Scientist: The target is a YCII-related domain-containing protein from Corynebacterium.

Target sequence: MTYFAVLYTYNPDSEKVAEVRTVHREFIANLHAEGKIVGSGPFVDGDGGALIVIKLEEGSNLVDAETLMNNDPFHVENVLDNRVIRSWNPVTKDF

Starting minibinder: SEEEVDAFLARGGRLSYLLLLTIFNRMRTSIAQNVPPEERKKAVREQLAKLIEKARKHSSKEDYDRFIAYLKNFPQ

Backbone model:
């Protein structure tokens, strides 16, 4: 398995983010049903944003992760202030 | 569900772009949970064809075109 951390930045008070959130969650639910989600959720510190940790087949690269996440309604609708995707090695994990 | 969508449309409901994405992703989730991996591509294609036809009849041109553009970026 190859893992990627997806970090979203968005305004927690954005009406556009709130408008798209349901569709985004359906997209994440689909990835989870396909076995591609380790964990996903918003930060709860009041600054907005989210962490999504995905898992792809061994040999997957950053372009594969980007291609997959380009289909996220949050990305498609341009409601994010920033997106960072990084390869991640879970050296210590409980999953 | 398909029944809920059909009832909504029968009452004159319209399919917005975001609603189409919601229906599409729920359909894919249901297929991932209930259909063997080797049959999923066919099942998605069959159900998506039905959804596209509903969109043609019940969406604005703008919403339909956005939905089609979204689908073109989606991997097989």
């Amino acid at each position: 398995m190859t893992y990627f951390a997806v970090l979203y930045t968005y305004n927690p008070d954005s009406e556009k983010v709130a408008e798209v959130r349901t569709v985004h969650r359906e997209f994440i639910a689909n990835l989870h049903a396909e076995g591609k989600i380790v964990g996903s959720g918003p930060f709860v510190d009041g600054d907005g944003g989210a962490l999504i940790v995905i898992k792809l087949e061994e040999g997957s690269n950053l372009v594969d992760a980007e291609t997959l996440m380009n289909n996220d309604p949050f990305h498609v609708e341009n409601v994010l202030d920033n997106r960072v995707i990084r390869s991640w090695n879970p050296v210590t994990k409980d999953f | 569900s398909e029944e809920e969508v059909d009832a909504f449309l029968a009452r004159g409901g319209r399919l917005s772009y975001l609603l189409l994405l919601t229906i599409f992703n729920r359909m894919r989730t249901s297929i991932a949970q209930n259909v063997p991996p080797e049959e999923r591509k066919k099942a998605v294609r069959e159900q998506l064809a039905k959804l596209i036809e509903k969109a043609r009849k019940h969406s604005s041109k703008e919403d339909y075109d956005r939905f089609i553009a979204y689908l073109k970026n989606f991997p097989q």

Colleague: All structures and effects here come from computation, not experiment.

Scientist: The binder's R26, on helix 2, rests against the target's E26 and forms a salt bridge with it. Is R26H an improvement?

Colleague: No, a predicted step backward, with no reliable placement on the target. Histidine is shorter and mostly neutral, so it probably cannot keep that bridge.

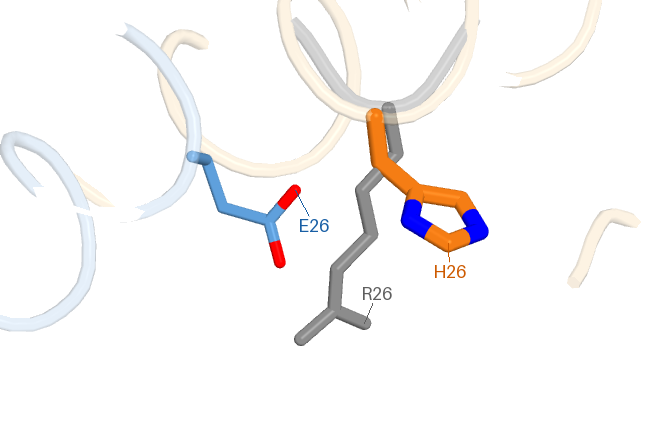
R26H beside the target's E26, with the old side chain gray, the new one orange and target residues blue. Dashes in these pictures mark polar contacts in a single prediction; the text goes by what most predictions agree on, which may be fewer bonds.

Scientist: Further along helix 2, T29 hydrogen-bonds to the target's N30 backbone, and A32 touches its A33. What is expected of T29V with A32F?

Colleague: Likely impaired binding, and the docking becomes uncertain. Valine lacks threonine's hydroxyl and phenylalanine adds bulk; either could be responsible.

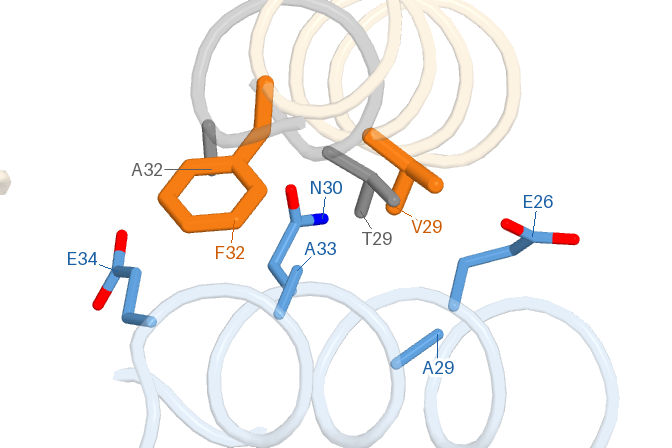
T29V and A32F near the target's N30 and A33.

Scientist: I only have budget for improvements. On that helix, N25 lies against the target's E26 and F27, and Q33 grazes its A33. Does N25D with Q33R qualify?

Colleague: It doesn't; predicted binding drops, with no dependable pose. Aspartate may be repelled by the target's E26, though Q33R could contribute.

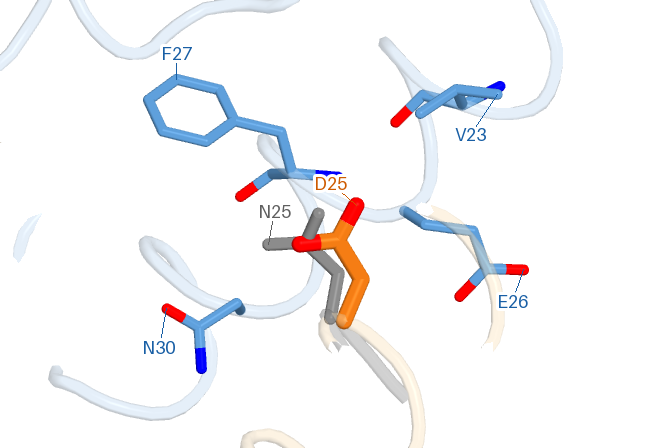
N25D laid onto the earlier pose, near the target's E26 and F27.

Scientist: L18, earlier in helix 2, contacts the target's V23. Should I worry about L18F?

Colleague: No, it seems to leave predicted binding alone. The ring also reaches the target's E19, V20 and E77, but without evident benefit, so the start remains the working design.

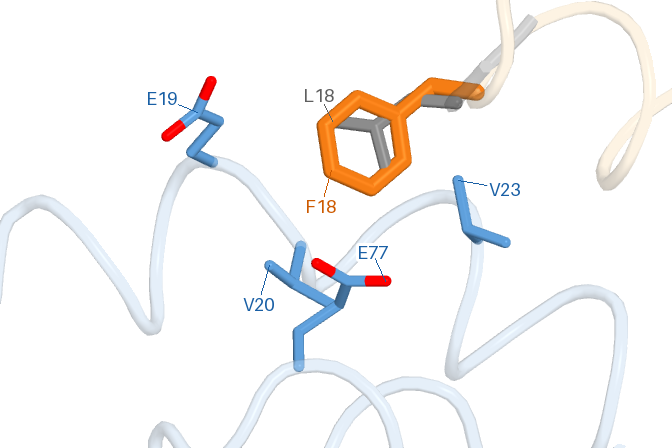
L18F among the target's E19, V20, V23 and E77.

Scientist: On helix 4, R66 pairs with the target's E77, while Y70 hydrogen-bonds to its N71 backbone and leans on V76. Does R66E with Y70R improve things?

Colleague: No, the prediction is worse and the pose unreliable. One mutation sets like charges together and the other removes a ring; their effects can't be separated.

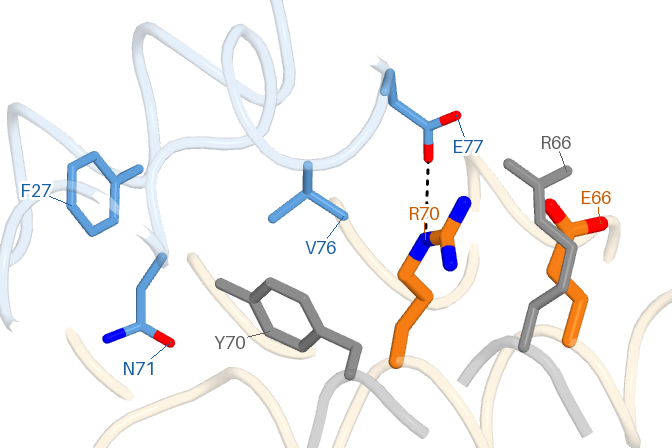
R66E and Y70R near the target's N71, V76 and E77.

Scientist: What is the forecast for Y70E alone, replacing that same tyrosine?

Colleague: Likely impaired, without a trustworthy complex. Glutamate is probably a poor substitute for a ring that both covers the target's V76 and donates a hydrogen bond.

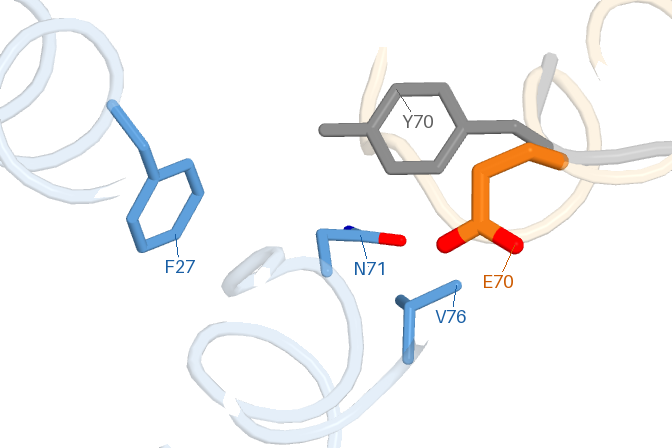
Y70E laid onto the earlier pose, near the target's F27, N71 and V76.

Scientist: Would T29R, replacing the threonine bonded to the target's N30, earn a place in my budget?

Colleague: No, computed binding goes down, and the binder finds no convincing position. Arginine may be too long for this close approach between helices.

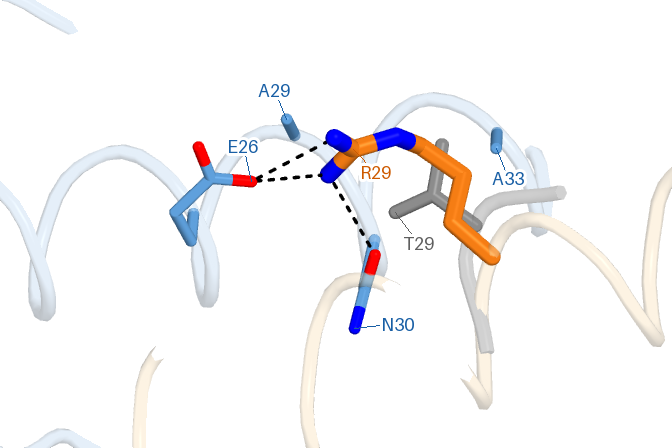
T29R near the target's A29, N30 and A33.

Scientist: R26 and R66 form salt bridges with the target's E26 and E77. Might R26L with R66M wreck binding?

Colleague: Yes, it's predicted to worsen, with the arrangement left in doubt. Neither hydrophobic replacement can pair with a glutamate, though one loss may matter more.

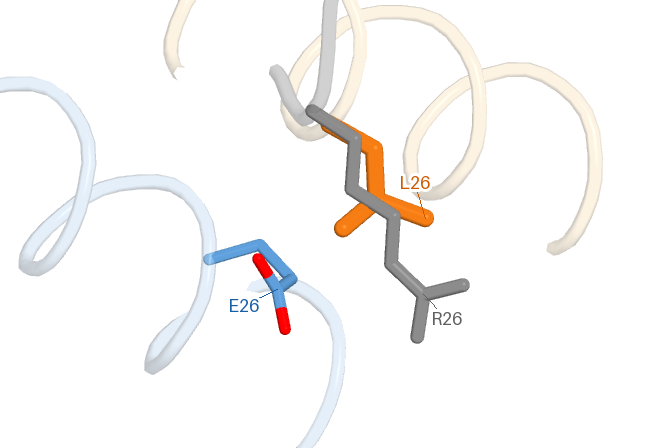
R26L beside the target's E26.

Scientist: P75, in the binder's terminal loop, only brushes the target's N71. Is P75N an improvement?

Colleague: Yes, a predicted improvement, and it becomes the working design. N75 settles against the target's T67 and makes a backbone hydrogen bond with N71. Removing proline frees a backbone NH and loosens the loop, which may allow this.

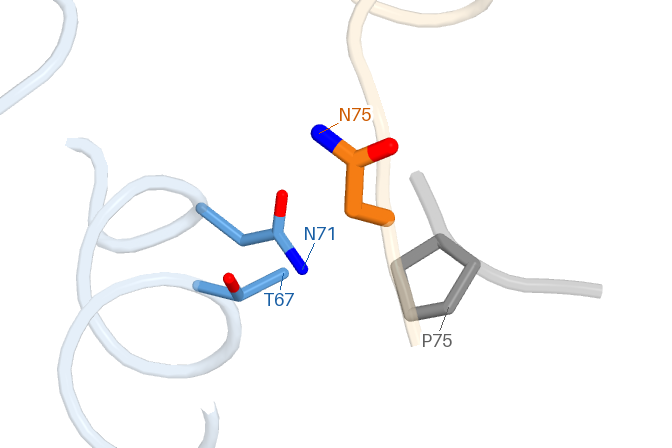
P75N near the target's T67 and N71.

Scientist: T29 now both touches the target's N30 and bonds to its backbone. What should I expect from T29S?

Colleague: Likely severe impairment, with no credible pose. Serine keeps the hydroxyl, so threonine's methyl group apparently matters too, perhaps by filling space or orienting that hydroxyl.

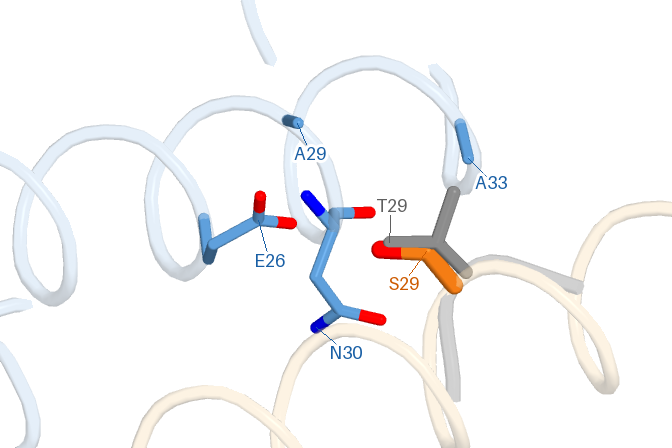
T29S near the target's A29, N30 and A33.

Scientist: R28, on helix 2, hydrogen-bonds to the target's N30 and pairs with its E34. N75 holds the target's T67 and N71. Is R28Y with N75Q worth funding?

Colleague: No, predicted binding falls sharply. Q75 keeps the loop's contacts, while Y28 merely rests on the target's N30, without the hydrogen bonds or salt bridge. That makes R28Y the likelier cause.

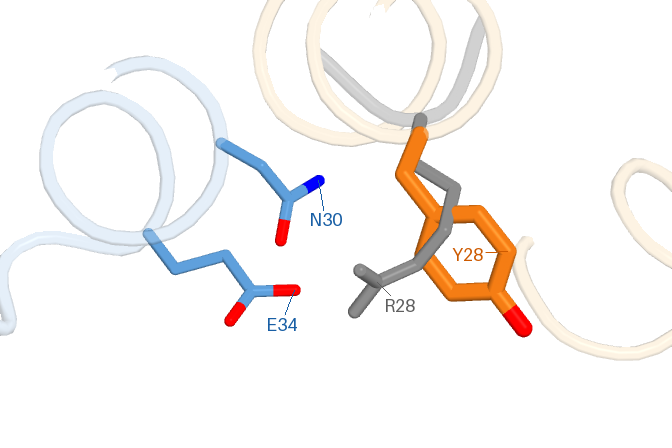
R28Y near the target's N30 and E34.

Scientist: Should R26Q with N75D worry me, given R26's bridge to the target's E26 and N75's hold on its T67 and N71?

Colleague: Yes, binding is expected to weaken. Q26 still touches and hydrogen-bonds to the target's E26 but offers no charge, and D75 makes no lasting contact. Both losses may count.

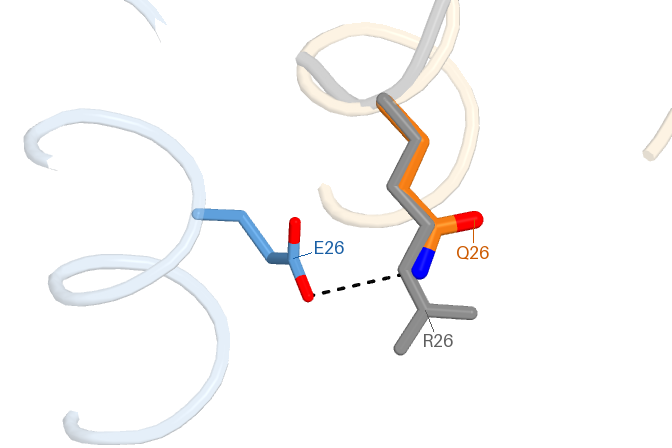
R26Q beside the target's E26.

Scientist: Back to the threonine against the target's N30: does T29F beat the working design?

Colleague: No, it's a large predicted step backward, and no pose is dependable. The ring probably crowds a site that seems fitted to threonine's size and polarity.

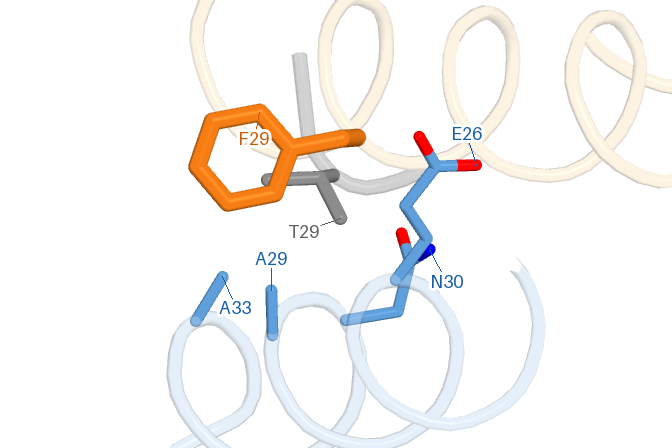
T29F near the target's A29, N30 and A33.

Scientist: N25 sits against the target's E26 and F27, and N75 against its T67 and N71. What is the outlook for N25Y with N75H?

Colleague: Likely much improved, so both enter the working design. Y25 extends to the target's N30, while H75 preserves the loop's contacts. The binder's T29 gains a hydrogen bond to N30, and its R28 lets go of that residue. Broader aromatic packing is a plausible reason, although neither mutation is isolated.

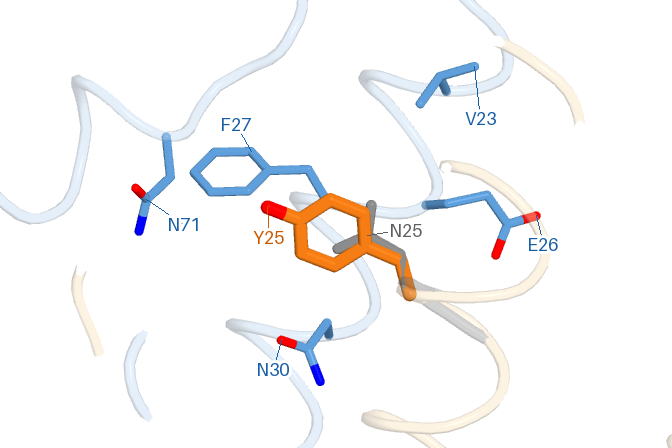
N25Y near the target's E26, F27 and N30.

Scientist: On helix 2, T22 contacts the target's E26, and A32 its A33. Does T22A with A32V make my budget?

Colleague: It doesn't; predicted binding is flat. A22 only skims the target's V23 and E26, while V32 adds contact with its E34. A loss and a gain may cancel, or neither may matter much.

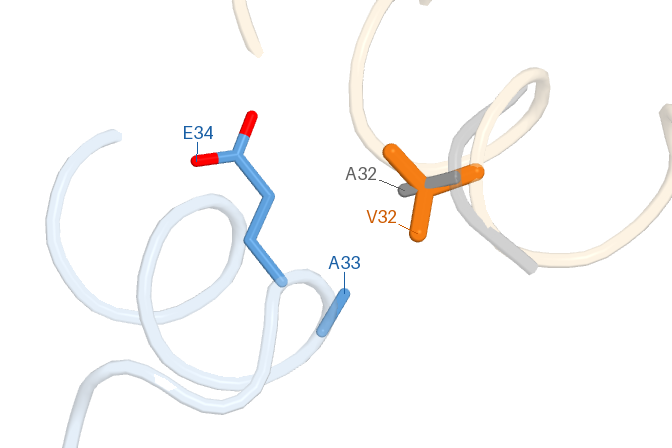
A32V near the target's A33 and E34.

Scientist: L18 now touches the target's E19 and V23, and Y25 its E26, F27 and N30. Could L18F with Y25F spoil binding?

Colleague: No, they should enhance it, by prediction, and both join the working design. F18 meets the target's V20, V23 and E77. F25 leaves N30 and adds V23 and P73, a greasier patch that may suit a ring without a hydroxyl. The binder's T29 gains contact with the target's A33, while its Y17 stops packing against E77. L18F alone was neutral in an earlier background, which hints at Y25F or the combination.

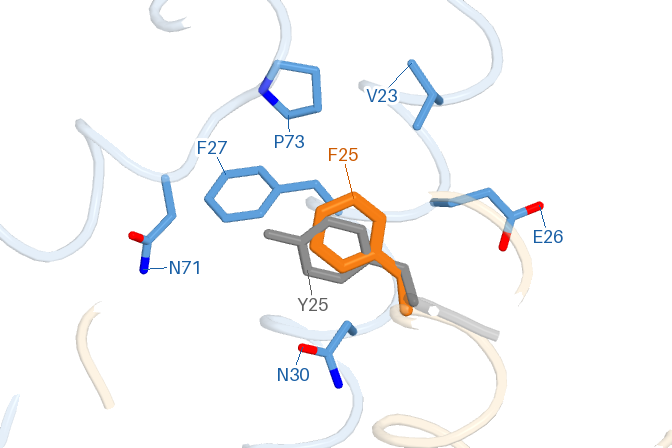
Y25F near the target's V23, E26, F27 and P73.

Scientist: R66 still pairs with the target's E77, and H75 holds its T67 and N71. Is R66M with H75R an improvement?

Colleague: No, it's predicted to be on par, so neither is kept. M66 drops out of steady contact, while R75 keeps histidine's contacts. The bridge to E77 may be dispensable here, unless R75 compensates.

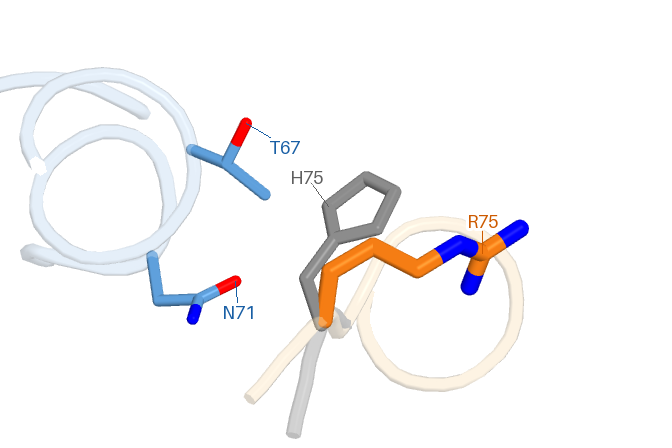
H75R near the target's T67 and N71.

Scientist: Which design comes out best?

Colleague: The one carrying L18F, N25F and P75H, predicted to bind far better than the start, with a confidently modelled interface: SEEEVDAFLARGGRLSYFLLLTIFFRMRTSIAQNVPPEERKKAVREQLAKLIEKARKHSSKEDYDRFIAYLKNFHQ

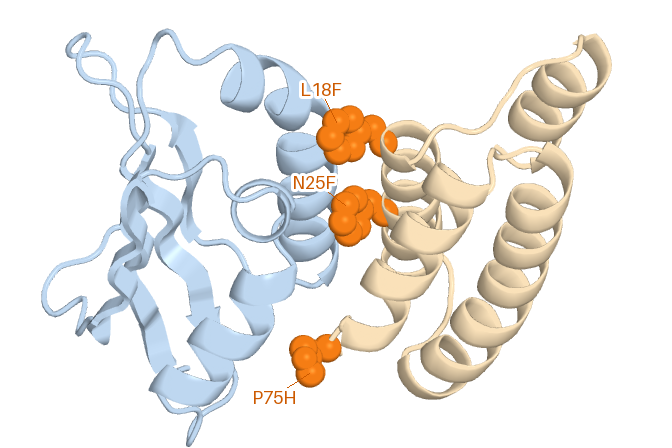
The final complex, with the target pale blue, the binder pale orange and changed side chains as orange spheres.

Scientist: What does this target want from a binder?

Colleague: The predictions favor a hydrophobic face on helix 2, with F18, L21 and F25 gathered around the target's V23, and F25 also reaching its F27 and P73. Beside that face, they favor arginines at binder positions 26 and 28 for the target's E26 and E34, and threonine at 29 against its N30.

Elsewhere on the binder, they favor keeping Y70 against the target's N71 and V76, and a polar residue such as histidine at 75, in place of proline, to reach T67 and N71. Y17 and R66 both engage the target's E77, though R66 looks negotiable, as do binder positions 22 and 32 for small substitutions.

They argue against replacing T29, even with serine, and against removing the charge at 26 or 28. Every design that put an acidic residue at binder position 25, 66, 70 or 75 also fared worse, though only Y70E shows that on its own.